# Substitutions in a minibinder against a Brachyspira DUF5131 family protein

The target is a DUF5131 family protein from Brachyspira.

Target sequence: MKNIEWADLTINAVVGCPRGCPYCYAKKINDRFHFVEDFAEPKSFRNRLEKIYRIKNKKIFMNSMSDITYWSHWITRIVLETIKDNPKNKYYFLTKDLYFFEKCSSKIAPWIFDIITYKNVFVGLTVTTQQEWDSYIRNMSAFKLINIEPILEPIDLFKNYNPNKKLIKKIILGAETGNRKEKVIPKKEWIENIIKFCKEYNIELFLKENIKKYL

Starting binder: RTIEQIREEYTRDAIAKLEKYVGIVRHSPSPDARAESRALIAELLRQFAEFPKFVARAREFLAR

This is the structural model for those sequences.
């Protein structure tokens, strides 16, 4: 099992994402190893969940190769029931969909909202630009984990932030990796401003190794 | 729990919701409630199209 920096392991029951972000590392990995033929069409591998029944006290990243907002309700039900059966782990999900919690409050699938609000389940929002941050600040969404990865421009997190209206617990900060021609190299000031924001509001900051080299 | 136990519960929950929303469409005096319920029925039919027990029950119930 290969660790990522902020989790103990990854378990990907779904591979693929239709979003088409040009910086997507998961697409690059699929192009190299050919896990699925069409990365834009998510495919389920529910047998990979069997590993969860043999581990405990682990931090598990559940969707390094997909966005949970594009999962079918069926694979989502299987994953969430696996989590319910295995409560002694911590489970992490990421999405770029600002409206994910609103979708999960649907009358059709209320069990999604019930389980993703467990104390051991953490759903983070990925933001990469000032516009995405501003949209998050204006939205009533419940995201407490913010994944700024990759940072694509300077982001003023202080703008319109009110800790009485938005309780952020943790920020993950990372840079774009790989050889994309238009790859963004973050400036030191961008990183320092985010460090300052997290210190001001007592927010846990996780700096990935790929961005530390620009300090 | 087994995958088949999860499938049974998932299907049973969907059928119960279908019956509830069809009841609202047929009997509620509220146009807004009927419209919302019709949209939810359409979503259930779409999401459970690959579940034979749901499809069979839906055909039977909606034919009434």

Every structure here is modelled, and every effect on binding is predicted by scoring those models rather than measured.

## 1. R1M, Y10K and L44E

In the starting binder, R1 forms salt bridges with target E81 and D85, Y10 rests against target H73, W74, R77 and W111, and L44 touches target I108. The mutant is far inferior by the score. It cannot be placed reliably on the target, possibly because charges replace hydrophobic contacts.

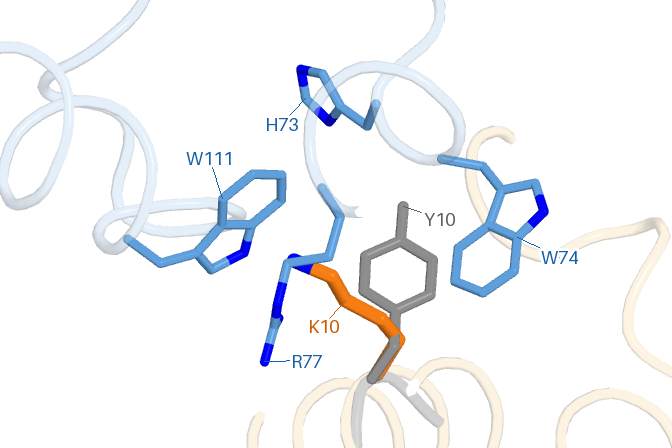
Y10K laid onto the starting pose, with the old side chain gray, the new one orange, and target H73, W74, R77 and W111 blue. Throughout, dashed lines are the polar contacts of just the one model drawn; the text goes by what most predictions agree on, which may be fewer bonds.

## 2. R7D and Y10V

On binder helix 1, R7 touches target W74 but sits near the similarly charged R46, while Y10 hydrogen-bonds to the target's W74 backbone. Far superior by the score, this mutant becomes the incumbent, the design on which further substitutions are made. D7 forms a salt bridge with R46 and a hydrogen bond with W74, and V10 touches target R77. Turning repulsion into attraction probably helps, though the smaller valine may contribute too.

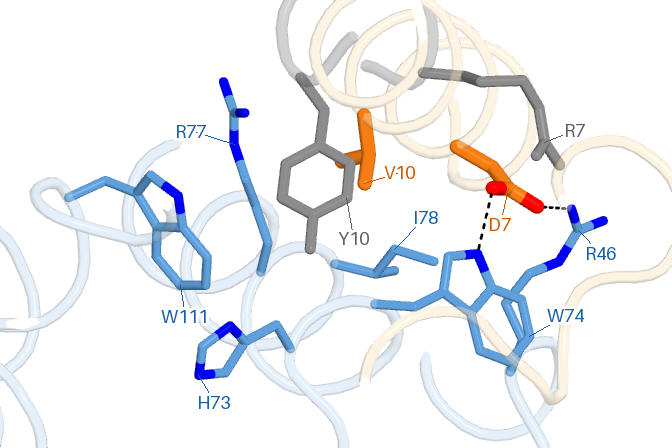
R7D and Y10V among target R46, H73, W74 and R77.

## 3. E36Q and E43W

On binder helix 2, E36 pairs with target K107 and E43 touches target I108. By the score, the result is far inferior to the incumbent. No dependable pose emerges, so the lost charges and added bulk are only suspects.

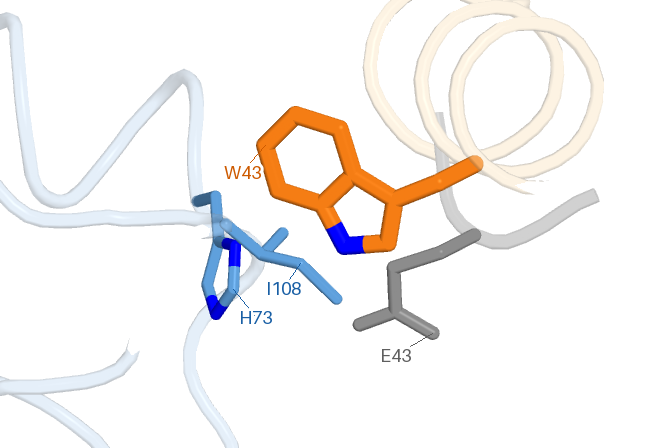
E43W beside target H73 and I108.

## 4. R1P and D7F

Binder R1 makes salt bridges to target E81 and D85, as D7 does to target R46. Replacing both proves far inferior by the score. The binding geometry is uncertain, but neither new side chain can supply those charge pairs.

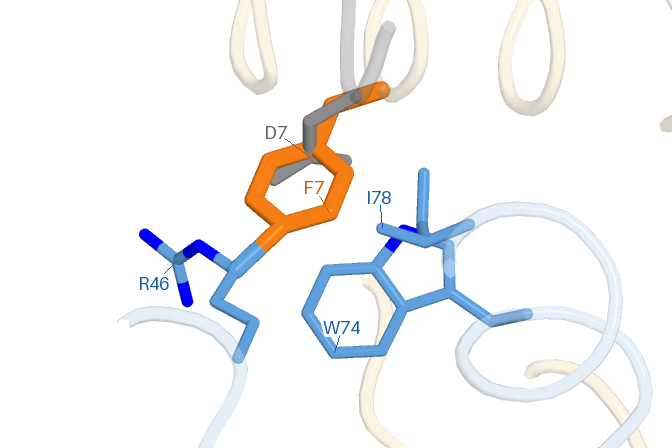
D7F near target R46, W74 and I78.

## 5. D7W and Q47S

Binder D7 lies among target R46, W74 and I78, and Q47 on helix 2 hydrogen-bonds to the target's H73 backbone. This pair is inferior by the score. W7 touches R46 and I78 without aspartate's polar bonds, while S47 contacts W74 instead of H73. Packing alone may not repay the lost bonds.

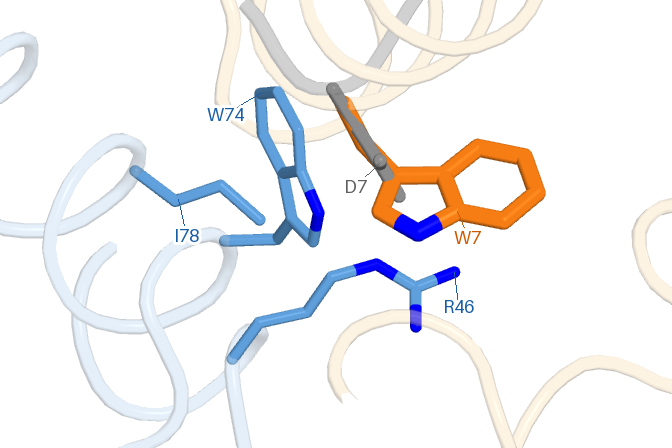
D7W with target R46, W74 and I78.

## 6. V10E and D13F

Both binder residues face target R77, V10 through packing and D13 through a salt bridge. The score rates the mutant far inferior. Without a trustworthy pose, one can only suggest that R77 prefers the original arrangement of nonpolar and acidic neighbours.

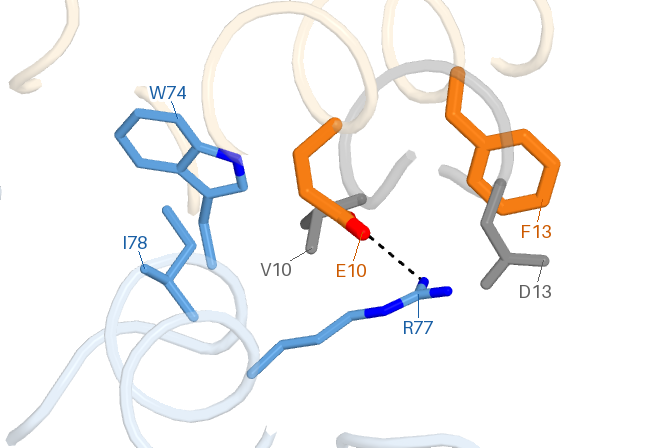
V10E and D13F near target W74, R77 and I78.

## 7. I6Q, K17Y and F48D

Binder I6 leans on target I78 and E81, K17 on target I108, and F48 on target H73 and W74. The combination is far inferior by the score. Q6 gains hydrogen bonds to target Y53 and T82, and Y17 reaches target P110 and W111, but D48 makes no lasting contact. Lost hydrophobic packing plausibly outweighs the gains.

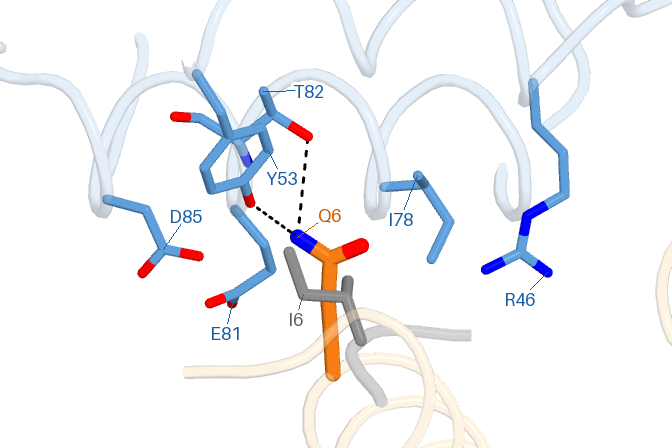
I6Q among target Y53, I78, E81 and T82.

## 8. V10Q and F48W

Binder V10 touches target R77, while F48 meets the target's H73 and W74 rings. The mutant comes out inferior by the score. Q10 adds a hydrogen bond to the W74 backbone and W48 reaches target W111, yet binder D7 loses its packing against target R46 and W74. The larger side chains may disturb the neighbouring fit.

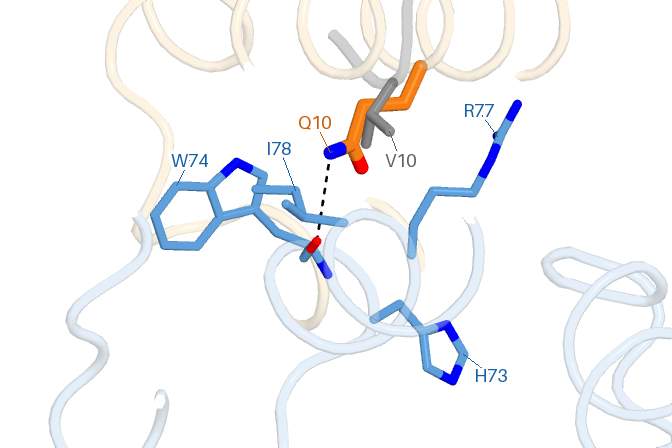
V10Q beside target H73, W74, R77 and I78.

## 9. D7S and F48Y

Binder D7 bonds to target R46 and W74, and F48 lies against target H73 and W74. This mutant is far superior by the score and takes over as incumbent. S7 hydrogen-bonds to R46, Y48 keeps the ring contacts, and binder V10 now reaches target I78. The contacts do not readily explain so large a gain, given the lost salt bridge.

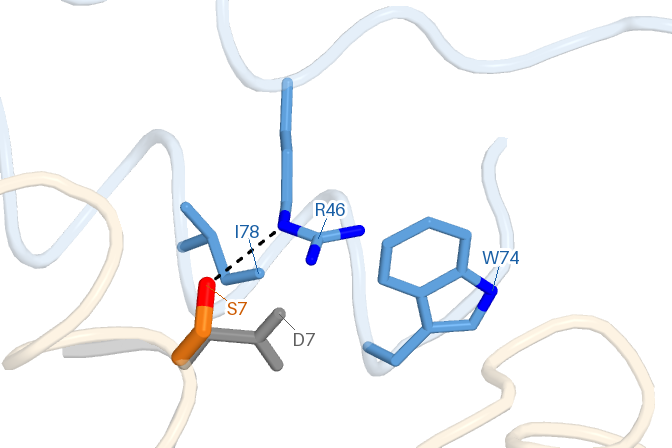
D7S near target R46, W74 and I78.

## 10. S7D, T11V and F51S

Binder S7 hydrogen-bonds to target R46, T11 has no persistent partner, and F51, in the loop after helix 2, touches target W74. Superior by the score, the mutant becomes the incumbent. D7 regains its salt bridge and hydrogen bond, V11 grazes W74, and S51 still touches it. Binder E50 also gains hydrogen bonds to target S44 and S72, perhaps because serine lets its loop settle closer.

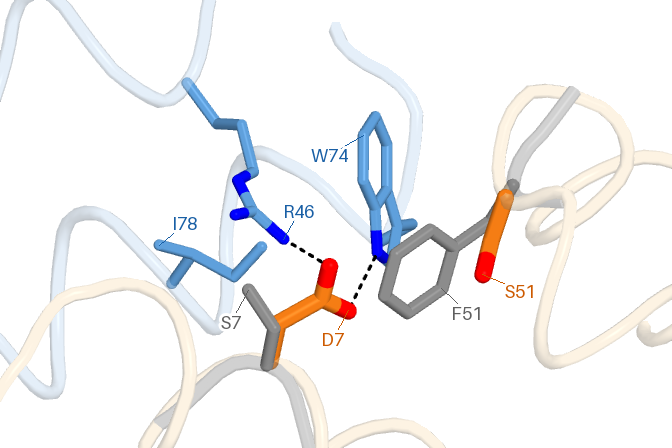
S7D and F51S with target R46, W74 and I78.

## 11. E4K, D7L and E43W

Binder E4 and D7 both pair with target R46, while E43 touches target I108. By the score, this mutant is inferior. K4 loses regular contact, L7 touches only target W74, and W43 adds target H73. Depriving R46 of its acidic partners is a likely cost.

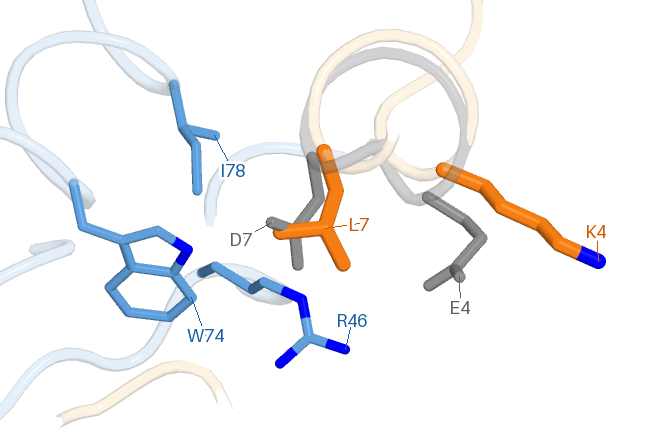
D7L and E4K near target R46, W74 and I78.

## 12. Y48G and S51F

Binder Y48 rests on target H73 and W74, and S51 also touches W74. The outcome is far inferior by the score. G48 only brushes W74, F51 reaches target R46 as well as W74, and binder E4 loses its salt bridge. Glycine removes an aromatic surface and may also destabilize helix 2.

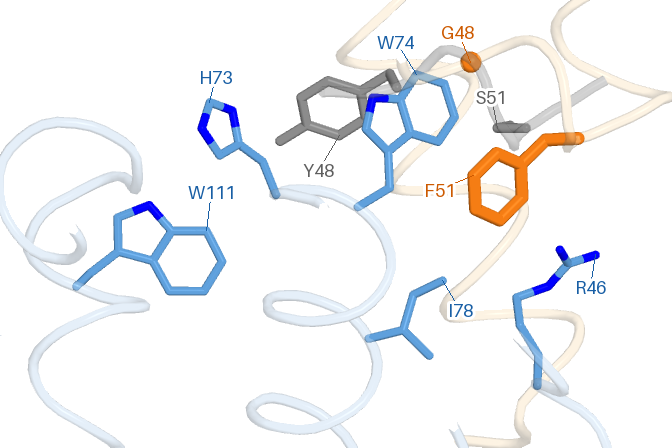
Y48G and S51F among target R46, H73 and W74.

## 13. D13Y and Y21E

On binder helix 1, D13 pairs with target R77 and Y21 touches target I108. The mutant is roughly equivalent by the score, so the incumbent stays. Y13 settles against target W111, while E21 has no stable contact. New aromatic packing may offset the losses.

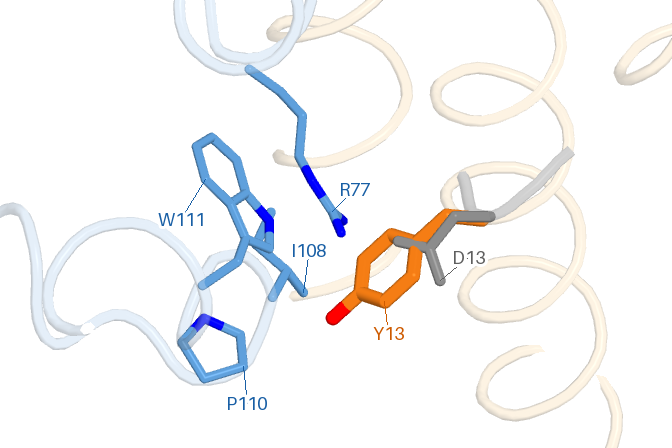
D13Y beside target R77, I108, P110 and W111.

## 14. E4Y and V11L

Binder E4 forms a salt bridge with target R46, and V11 makes only glancing contact with target W74. The score marks this pair as far inferior. Neither new residue holds a target contact. The missing salt bridge may matter, though the contacts hardly explain the size of the drop.

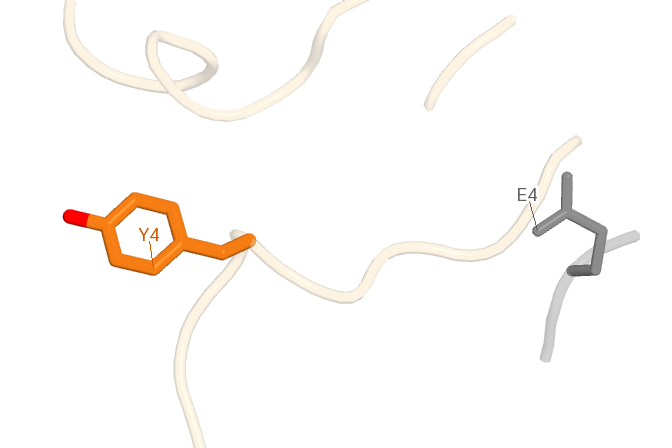
E4Y, with the old binder laid onto the new pose and no target residue close enough to draw.

## 15. D13E and E50A

Binder D13 pairs with target R77, while the binder's E50 hydrogen-bonds to target S44 and S72 and touches W74. This mutant is far inferior by the score, and its placement is unresolved. Since position 13 tolerates tyrosine in mutant 13, losing the E50 bonds seems the likelier cause, though it is not tested alone.

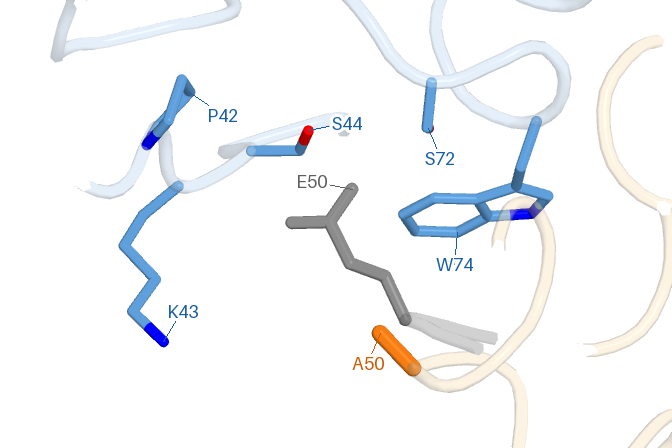
E50A laid onto the incumbent's pose, near target S44, S72 and W74.

## 16. V10M and Q47S

Binder V10 sits against target R77 and I78, and Q47 bonds to the target backbone at H73 and W74. Together the substitutions are far inferior by the score. M10 adds contact with W74 and S47 still bonds to H73 and W74, so local contacts explain little. Binder K17 loses its contact with target I108, suggesting a shifted fit.

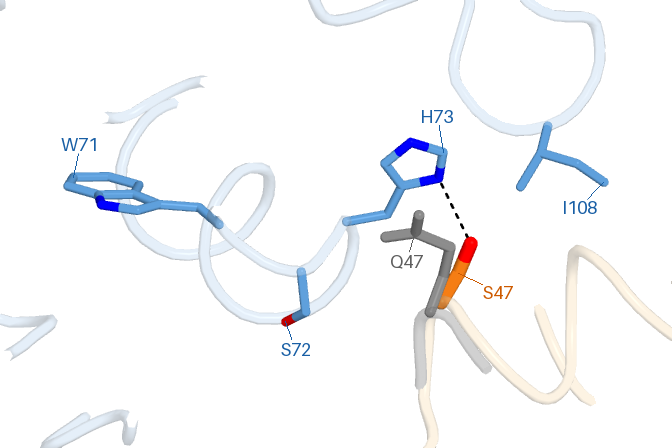
Q47S beside target W71, S72, H73 and I108.

## What the predictions favor

The best design is mutant 10, carrying R7D, Y10V, T11V, F48Y and F51S. It is far superior to the start by the score, with a confidently modelled interface.

Final binder: RTIEQIDEEVVRDAIAKLEKYVGIVRHSPSPDARAESRALIAELLRQYAESPKFVARAREFLAR

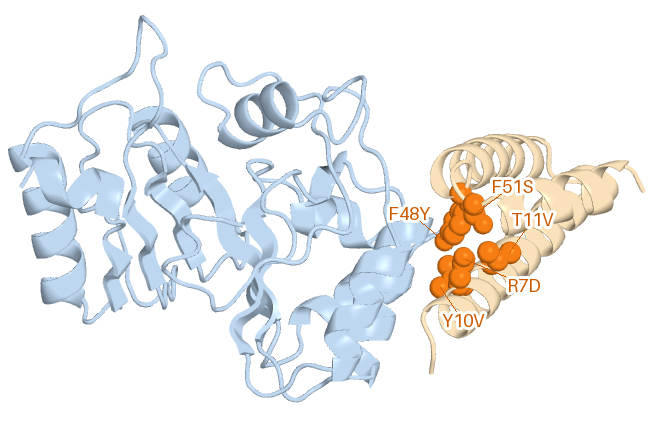
The final complex, with the target pale blue, the binder pale orange, and side chains that differ from the start as orange spheres.

Because every mutant combines substitutions, preferences at single positions are inferences. The predictions favor complementary charges: acidic binder residues at 4 and 7 facing target R46, although serine also serves at 7, with binder R1 facing target E81 and D85, and binder E36 facing target K107. Binder D13 pairs with target R77 but appears replaceable.

They also favor compact, nonpolar valine at binder position 10 against target R77 and I78, with I3, I6, L40 and L44 supplying further hydrophobic packing. Around target H73 and W74, the preferred binder has glutamine at 47, tyrosine at 48, hydrogen-bonding glutamate at 50 and small serine at 51.

The predictions disfavor designs with a positive charge near target R46, bulky hydrophobic residues at binder position 7, long or charged residues at 10, or no aromatic ring at 48.